Researcher: A tyrosine on one strand of the target, a bacterial DUF6972 domain-containing protein, lies against the first two helices of a 72-residue minibinder. These are the sequences.

Target: MSGIDRDITPDPRSSSVDRHLPNTPQVQRLLQREGRAHVFNDLESLKRVTEAIIAGGERTGIEDEDDDYERYGLYFSEPIGYIIRADGSQTPLYYGEIKIAKTTGEYHAIPRTSPRRTS

Starting binder: MSPRARRYRAAFDEGIRALQRIAREAPGEVTPELLEGMRAYHRRKAKKAGGDPELMRRLEAVLAEIVRRAAR

The predicted pose of the binder on its target:
């Protein structure tokens, strides 16, 4: 049994997914504006990571009462994605997270270095 | 061991492997924040897996080795 005990539904906005998939206009805009983007290896990895976290992810970030999201995550022993930077360098990522909007129950996945911290 | 506890044990082991791979392949990402986060993550998994103290001893050994290799 997962730790998610509410009804949840995928975020209907394609941008929530596309900014975390390589070779999308959303990632190109992030590279220009912020110098980096966090992306899954591909859509298949995004789906696999999402399913694993729904099945057994751990709630994190409870201490941050101002956070608009409930967050669940897991570490994976193989890279699930990478940070791509404007200079072309990449850093592999091993932590997956689902963000669930507190008000709507809409969720999407992101790849991260580590769980979100409250401090 | 229950199916839930077995799942948390598996996630513990997967997290250890992730940590070891990060330390090997991206040592610049091994910050005090990562190490403390890994400790907290694994402590929670170990508790849910039944609280076997050997699990946390194993994690602490991995953390100590990583810190030792990073020292100059």
């Amino acid at each position: 049994m997962s730790g998610i005990d509410r009804d949840i539904t995928p975020d209907p906005r394609s941008s929530s997914v596309d900014r975390h998939l390589p070779n999308t206009p959303q990632v190109q805009r992030l590279l220009q504006r912020e110098g980096r983007a966090h992306v899954f290896n591909d859509l298949e990895s995004l789906k696999r990571v999402t399913e694993a976290i729904i099945a057994g992810g751990e709630r994190t970030g409870i201490e941050d009462e101002d956070d608009d999201y409930e967050r669940y995550g897991l570490y994976f022993s193989e890279p699930i994605g990478y940070i791509i930077r404007a200079d072309g360098s990449q850093t592999p990522l091993y932590y997956g997270e689902i963000k669930i909007a507190k008000t709507t129950g809409e969720y999407h996945a992101i790849p991260r270095t580590s769980p979100r911290r409250t401090s | 061991m229950s199916p839930r506890a077995r799942r948390y044990r598996a996630a513990f082991d997967e997290g250890i492997r992730a940590l070891q791979r990060i330390a090997r392949e991206a040592p610049g990402e091994v910050t005090p924040e990562l190490l403390e986060g890994m400790r907290a993550y694994h402590r929670r998994k170990a508790k849910k897996a039944g609280g076997d103290p050997e699990l946390m001893r194993r994690l602490e050994a991995v953390l100590a080795e990583i810190v030792r290799r990073a020292a100059r």

Modeller: The structures and outcomes here are all computed, so measurements could tell a different story. Each trial makes replacements in the template, meaning the best binder so far.

Researcher: What does P27→V do? This binder proline sits in a loop and has no lasting contact with the target.

Modeller: Predicted binding is much weaker, and the binder cannot be placed reliably. Proline restricts the backbone, so it may hold the loop in a shape that positions the helices.

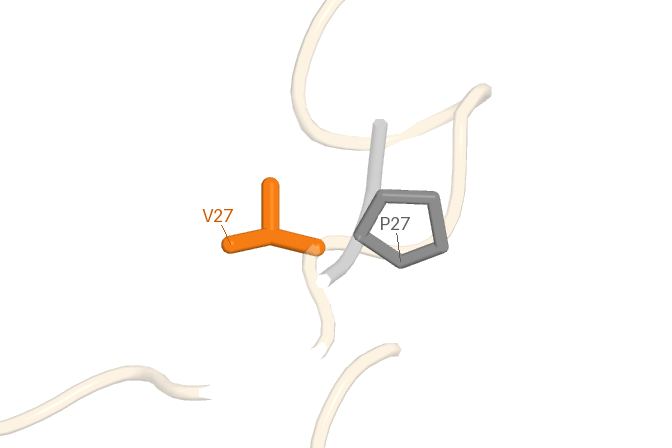
P27→V overlaid on the template's pose, with the old side chain gray and the new one orange; target residues, blue in other close-ups, are too distant to appear. Dashes in these pictures mark polar contacts in a single prediction; the description keeps to bonds found in a majority of the models.

Researcher: In helix 2, M38 rests against that tyrosine, target Y75, and R44 forms a salt bridge with target E58. What about M38→L + R44→K?

Modeller: The pair comes out far behind in the prediction, with no dependable bound structure. Both replacements keep their chemical class, so shape or reach may matter, but their effects cannot be separated.

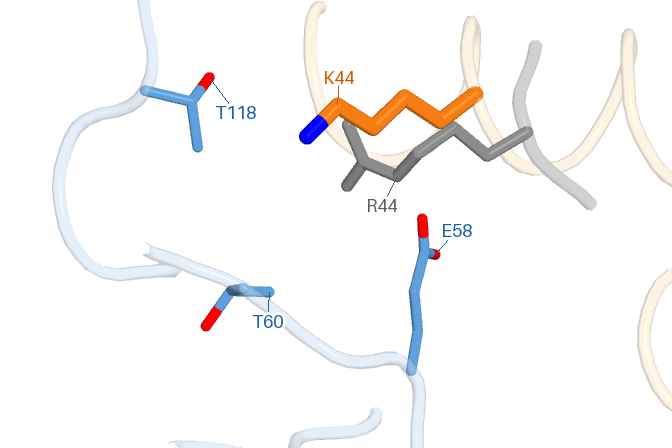
R44→K with target E58, T60 and T118.

Researcher: And R4→E + Y41→L? R4 in helix 1 grazes target M1. Y41 in helix 2 lies against target L74 and Y75 and hydrogen-bonds to the latter's backbone.

Modeller: Predicted affinity decreases sharply, and the new contacts are uncertain. Leucine may cover this strand less well than an aromatic ring, though the charge reversal at position 4 could also contribute.

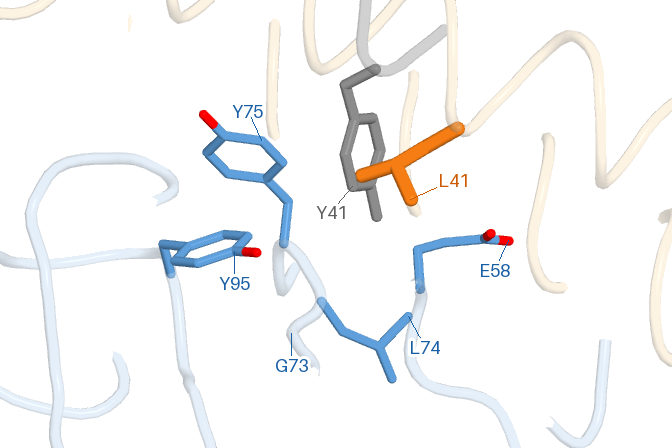
Y41→L among target E58, G73, L74, Y75 and Y95.

Researcher: E29→L + M38→P changes a loop residue touching target T91 and the methionine on target Y75. How does it fare?

Modeller: The predicted effect is strongly negative, with no clear binding arrangement. Proline may disrupt helix 2, and leucine may be poorly suited to the loop. Either could account for the loss.

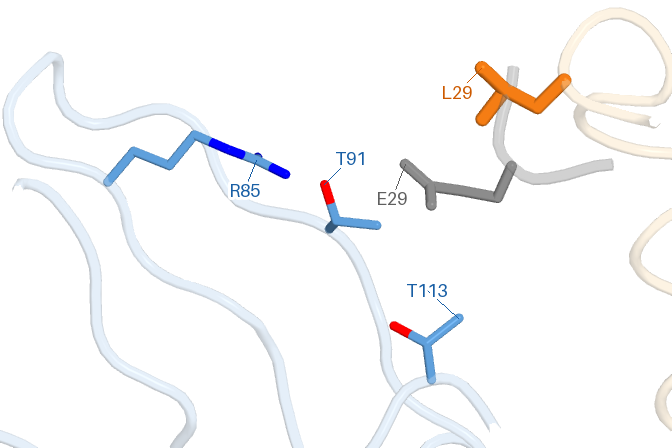
E29→L overlaid on the template's pose, near target R85, T91 and T113.

Researcher: In helix 1, R21 makes a salt bridge with target E78 and contacts target P79 and Y94, while I22 also meets Y94. What follows from R21→W + I22→N?

Modeller: It is predicted to impair binding severely, leaving the binder's placement unresolved. Tryptophan cannot keep the salt bridge, and asparagine offers the target's ring less nonpolar surface, so both are plausible causes.

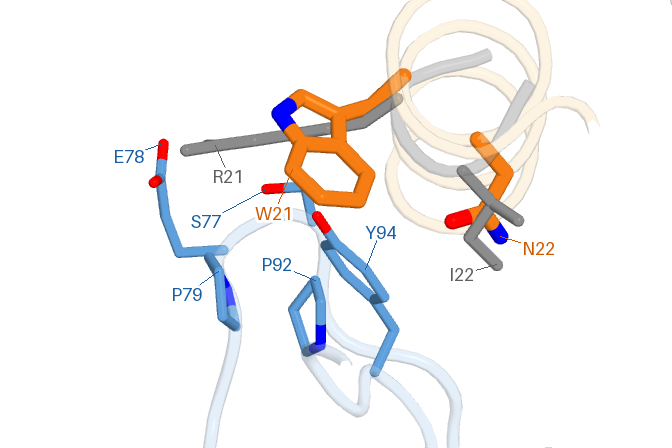
R21→W + I22→N overlaid on the template's pose, beside target E78, P79 and Y94.

Researcher: What about A18→E + R44→K? A18 in helix 1 nestles against target Y75 and Y94, and R44 pairs with target E58.

Modeller: Predicted binding is far weaker, and no trustworthy complex emerges. A charged side chain may fit poorly against those rings. However, both variants containing R44→K lose heavily, so the lysine remains a suspect too.

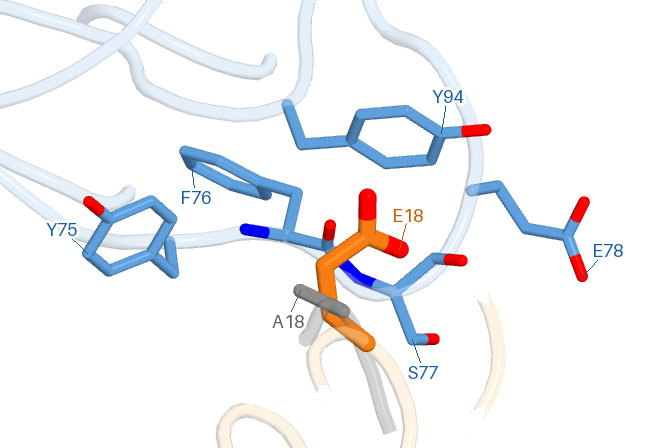
A18→E overlaid on the template's pose, with target Y75, E78 and Y94.

Researcher: Suppose the arginine that bridges to target E78 changes alone, as R21→Y.

Modeller: That comes out well behind in the prediction, without a reliable placement. Both aromatic replacements here remove a positive charge, which suggests that a flexible, basic side chain suits the spot beside target E78.

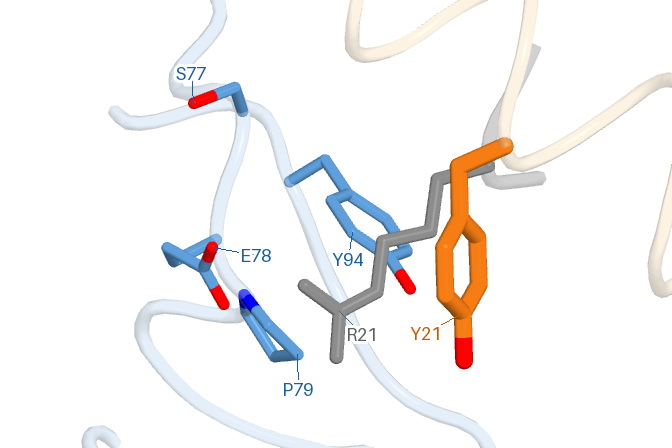
R21→Y overlaid on the template's pose, near target S77, E78, P79 and Y94.

Researcher: How does R4→F compare? The arginine only brushes target M1.

Modeller: The predicted effect is negative, though less so than in the preceding trials, and the bound arrangement is uncertain. So faint an original contact does not explain the loss.

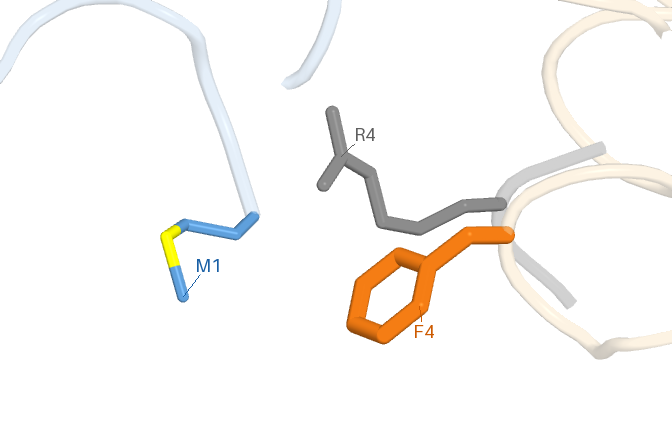
R4→F overlaid on the template's pose, beside target M1.

Researcher: And A18→N, at the alanine against target Y75 and Y94?

Modeller: Predicted affinity decreases greatly, with no settled position for the binder. Together with the glutamate variant, this suggests that the space suits a small nonpolar side chain, although size and polarity are not tested separately.

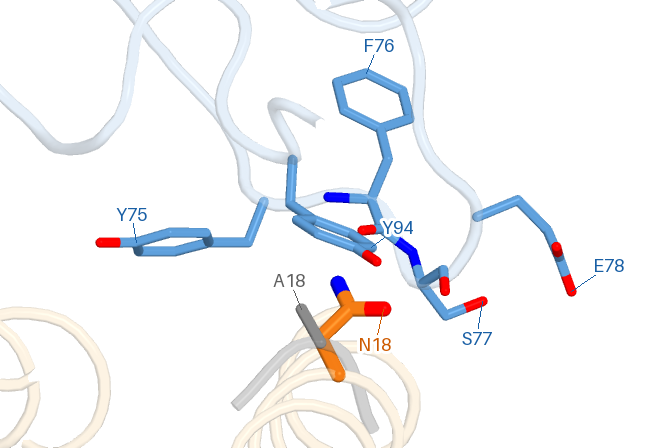
A18→N overlaid on the template's pose, with target Y75, F76 and Y94.

Researcher: R7→K + E14→K alters helix 1. R7 hydrogen-bonds to the backbone of target M1. E14 lies along target F76 and S77, bonding to the serine's backbone and side chain. What happens?

Modeller: Predicted binding is much weaker, and the contacts cannot be assigned. Lysine cannot accept hydrogen bonds as glutamate does, and it reverses the charge, but the shorter side chain at position 7 may share the blame.

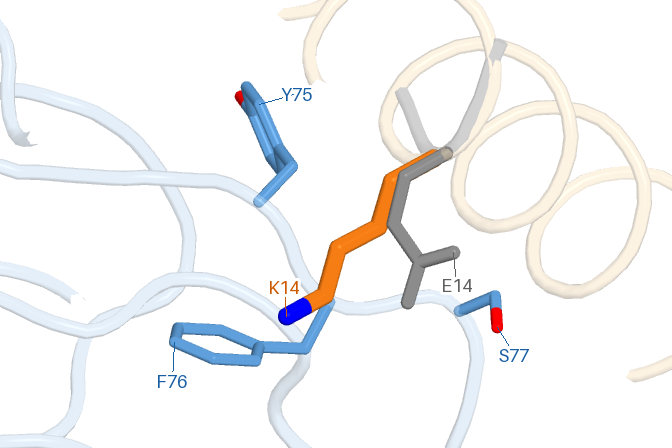
E14→K overlaid on the template's pose, next to target Y75, F76 and S77.

Researcher: L34 in helix 2 makes only glancing contact with target Y75. What does L34→I give?

Modeller: A large negative predicted effect, with no convincing bound structure. Isoleucine branches next to the backbone and may sit less comfortably in this helix. The contacts themselves offer no explanation.

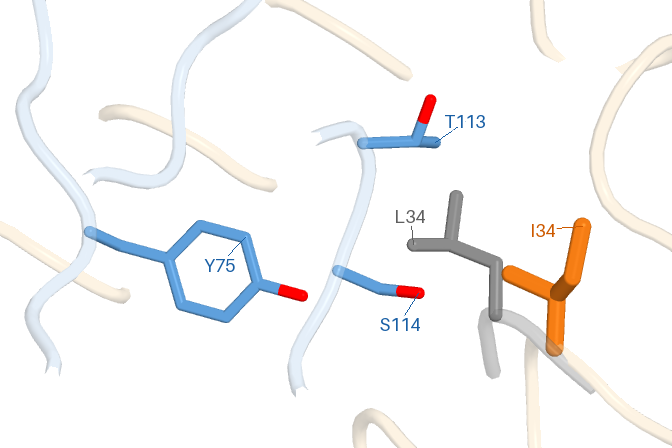
L34→I overlaid on the template's pose, near target Y75, T113 and S114.

Researcher: K45, also in helix 2, lightly touches target G56, E58 and L74. What does K45→V give?

Modeller: Predicted affinity increases greatly, and this variant becomes the template. V45 sits against target E58, binder K48 gains packing and a salt bridge with that glutamate, and binder Y41 reaches target Y95. The compact valine may let helix 2 settle more snugly while K48 supplies the charge.

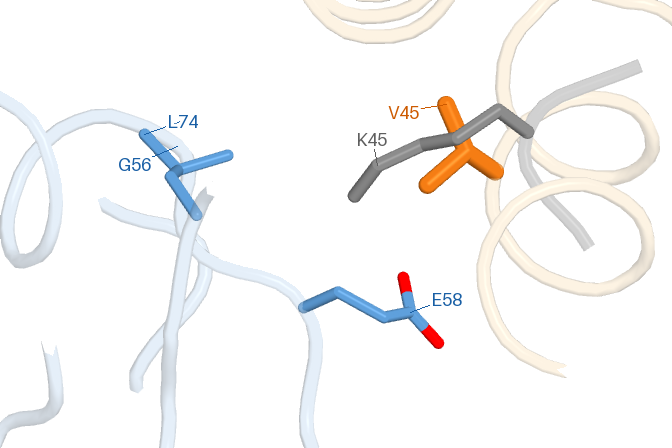
K45→V with target G56, E58 and L74.

Researcher: In this template, loop residue E29 just skims target T91. How does E29→D do?

Modeller: It comes out far behind in the prediction. Aspartate still skims target T91, while binder R21 loses contact with target P79. Side-chain length may matter, but these small changes do not readily explain so large a drop.

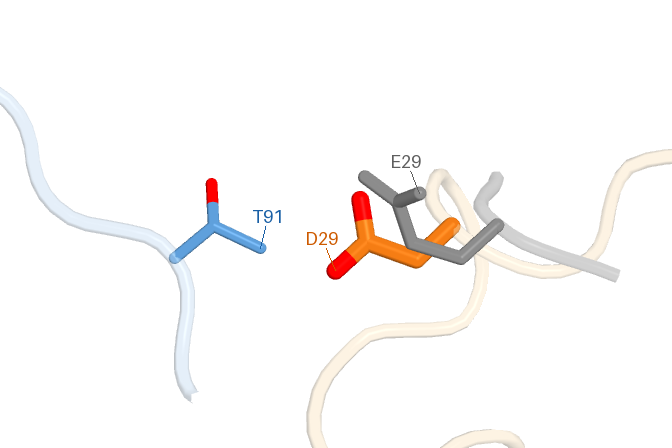
E29→D beside target T91.

Researcher: What about A40→R, at a helix 2 position with no regular target contact?

Modeller: Predicted binding is essentially unchanged, so the template stays. The arginine lies near target R117, another positive charge, with no evident cost. Perhaps both side chains can bend away.

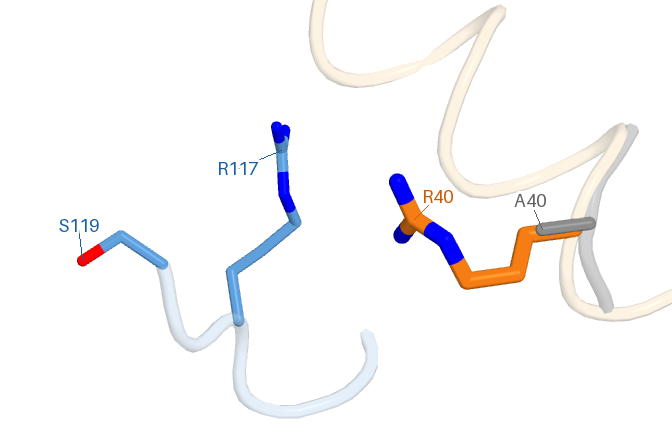
A40→R with target R117 and S119.

Researcher: R44→G + V45→K changes two residues lying against target E58, one of them salt-bridged to it. What is the result?

Modeller: It is predicted to impair binding greatly. G44 hardly reaches target E58, while K45 packs against it, forms a salt bridge and hydrogen-bonds to the backbone of target G56. New polar contacts therefore need not mean a better design. Glycine loses the arginine's bridge and may loosen the helix, and the lysine undoes a favorable replacement.

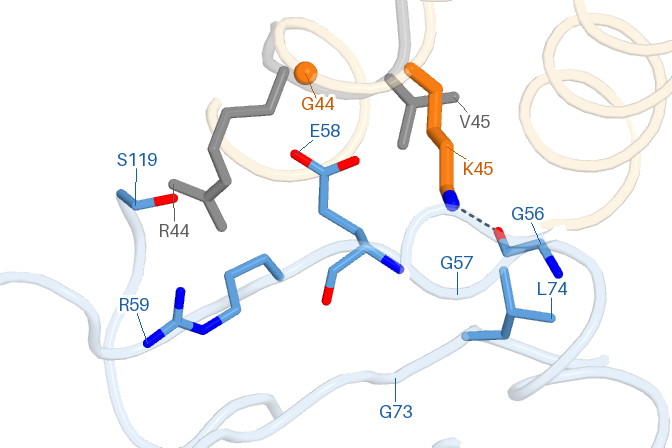
R44→G + V45→K near target G56, E58, R59 and L74.

Researcher: And L34→D + K47→E in helix 2? L34 grazes target Y75, and K47 has no persistent partner on the target.

Modeller: Predicted binding is much stronger, and both replacements join the template. D34 lies against target T113 and S114, hydrogen-bonds to that serine and forms a salt bridge with target R116. E47 stays out of contact.

The interface also shifts. Binder L19 meets target Y75, binder E25 hydrogen-bonds to target Y94, and binder E29 pairs with target R85. Meanwhile, binder R21 leaves target P79, and target Y75 loses its packing with binder M38 and its backbone bond to binder Y41. Aspartate plausibly suits this polar, basic loop, but E47 could act through overall charge or helix stability, so the credit belongs to the pair.

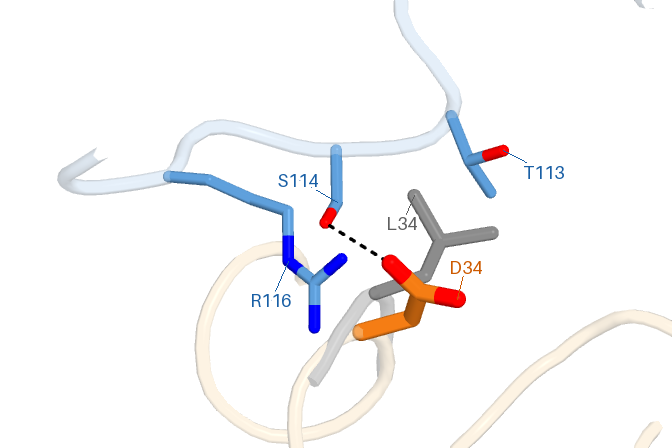
L34→D with target T113, S114 and R116, the earlier binder overlaid on the new pose.

Researcher: What does E14→A + I22→M do? E14 still hydrogen-bonds to target S77, and I22 rests on target Y94.

Modeller: It comes out about level in the prediction and is not carried forward. A14 only brushes target Y75, F76 and S77, while M22 keeps the contact with target Y94. Binder R17, E36 and M38 gain contacts with target S77, R117 and S114 respectively, and binder R44 loses a bond to the backbone of target R59. The glutamate's hydrogen bonds seem dispensable here, unless the other changes compensate. Their loss alone may therefore not explain the earlier lysine result.

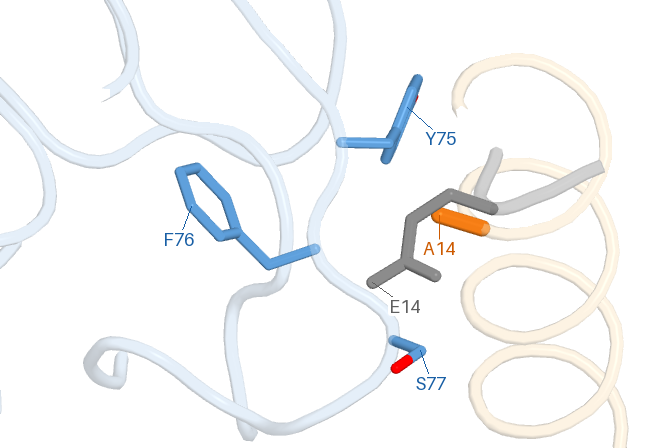
E14→A beside target Y75, F76 and S77.

Researcher: And A26→G + Y41→F? A26 in the loop faintly touches target T91, while Y41 now lies among target E58, L74, Y75, Y95 and P115.

Modeller: Predicted affinity is about the same, and the template is kept. G26 has no stable target contact, and F41 retains the tyrosine's neighbours. The ring probably matters more than its hydroxyl, which also fits the leucine variant, although neither trial changes position 41 alone.

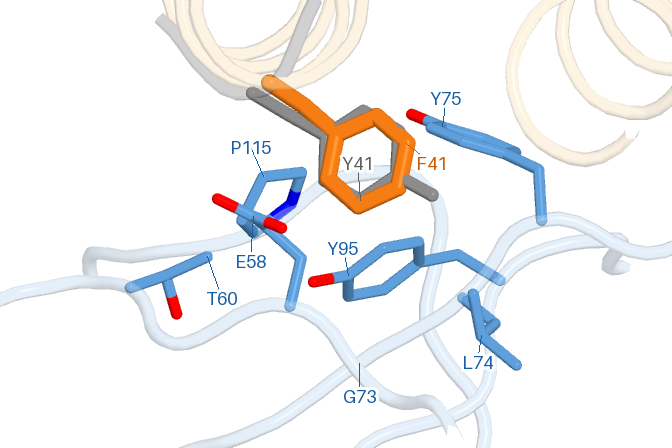
Y41→F among target E58, L74, Y75, Y95 and P115.

Researcher: Which design ranks best overall?

Modeller: The one carrying L34→D + K45→V + K47→E. It comes out far ahead of the start in the prediction, with a confidently modelled interface.

Its sequence: MSPRARRYRAAFDEGIRALQRIAREAPGEVTPEDLEGMRAYHRRVAEKAGGDPELMRRLEAVLAEIVRRAAR

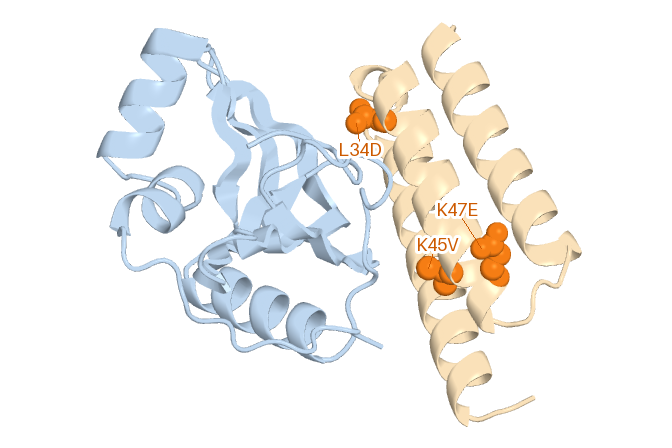
The whole final complex, with the target pale blue, the binder pale orange and the side chains that differ from the start as orange spheres.

Researcher: So what does this target want from a binder?

Modeller: The predictions favor nonpolar packing around target Y75 and Y94. On the binder, that means a small alanine at 18, hydrophobic side chains at 19 and 22, and an aromatic ring at 41.

Around that centre, they favor complementary charges. Binder R21 faces target E78, and binder R44 and K48 pair with target E58, with a compact valine at 45 between them. Binder E29 reaches target R85, while binder E33 and D34 meet target R116, though D34 is only assessed alongside E47. Binder positions 14 and 40 appear to allow some variation.

The predictions argue against larger polar residues at 18, aromatics at 21, lysine at 45 and valine in place of the loop proline at 27. Proline or glycine within helix 2 also looks risky, on the evidence of paired replacements. Even conservative changes such as E29→D and L34→I can carry a large predicted cost.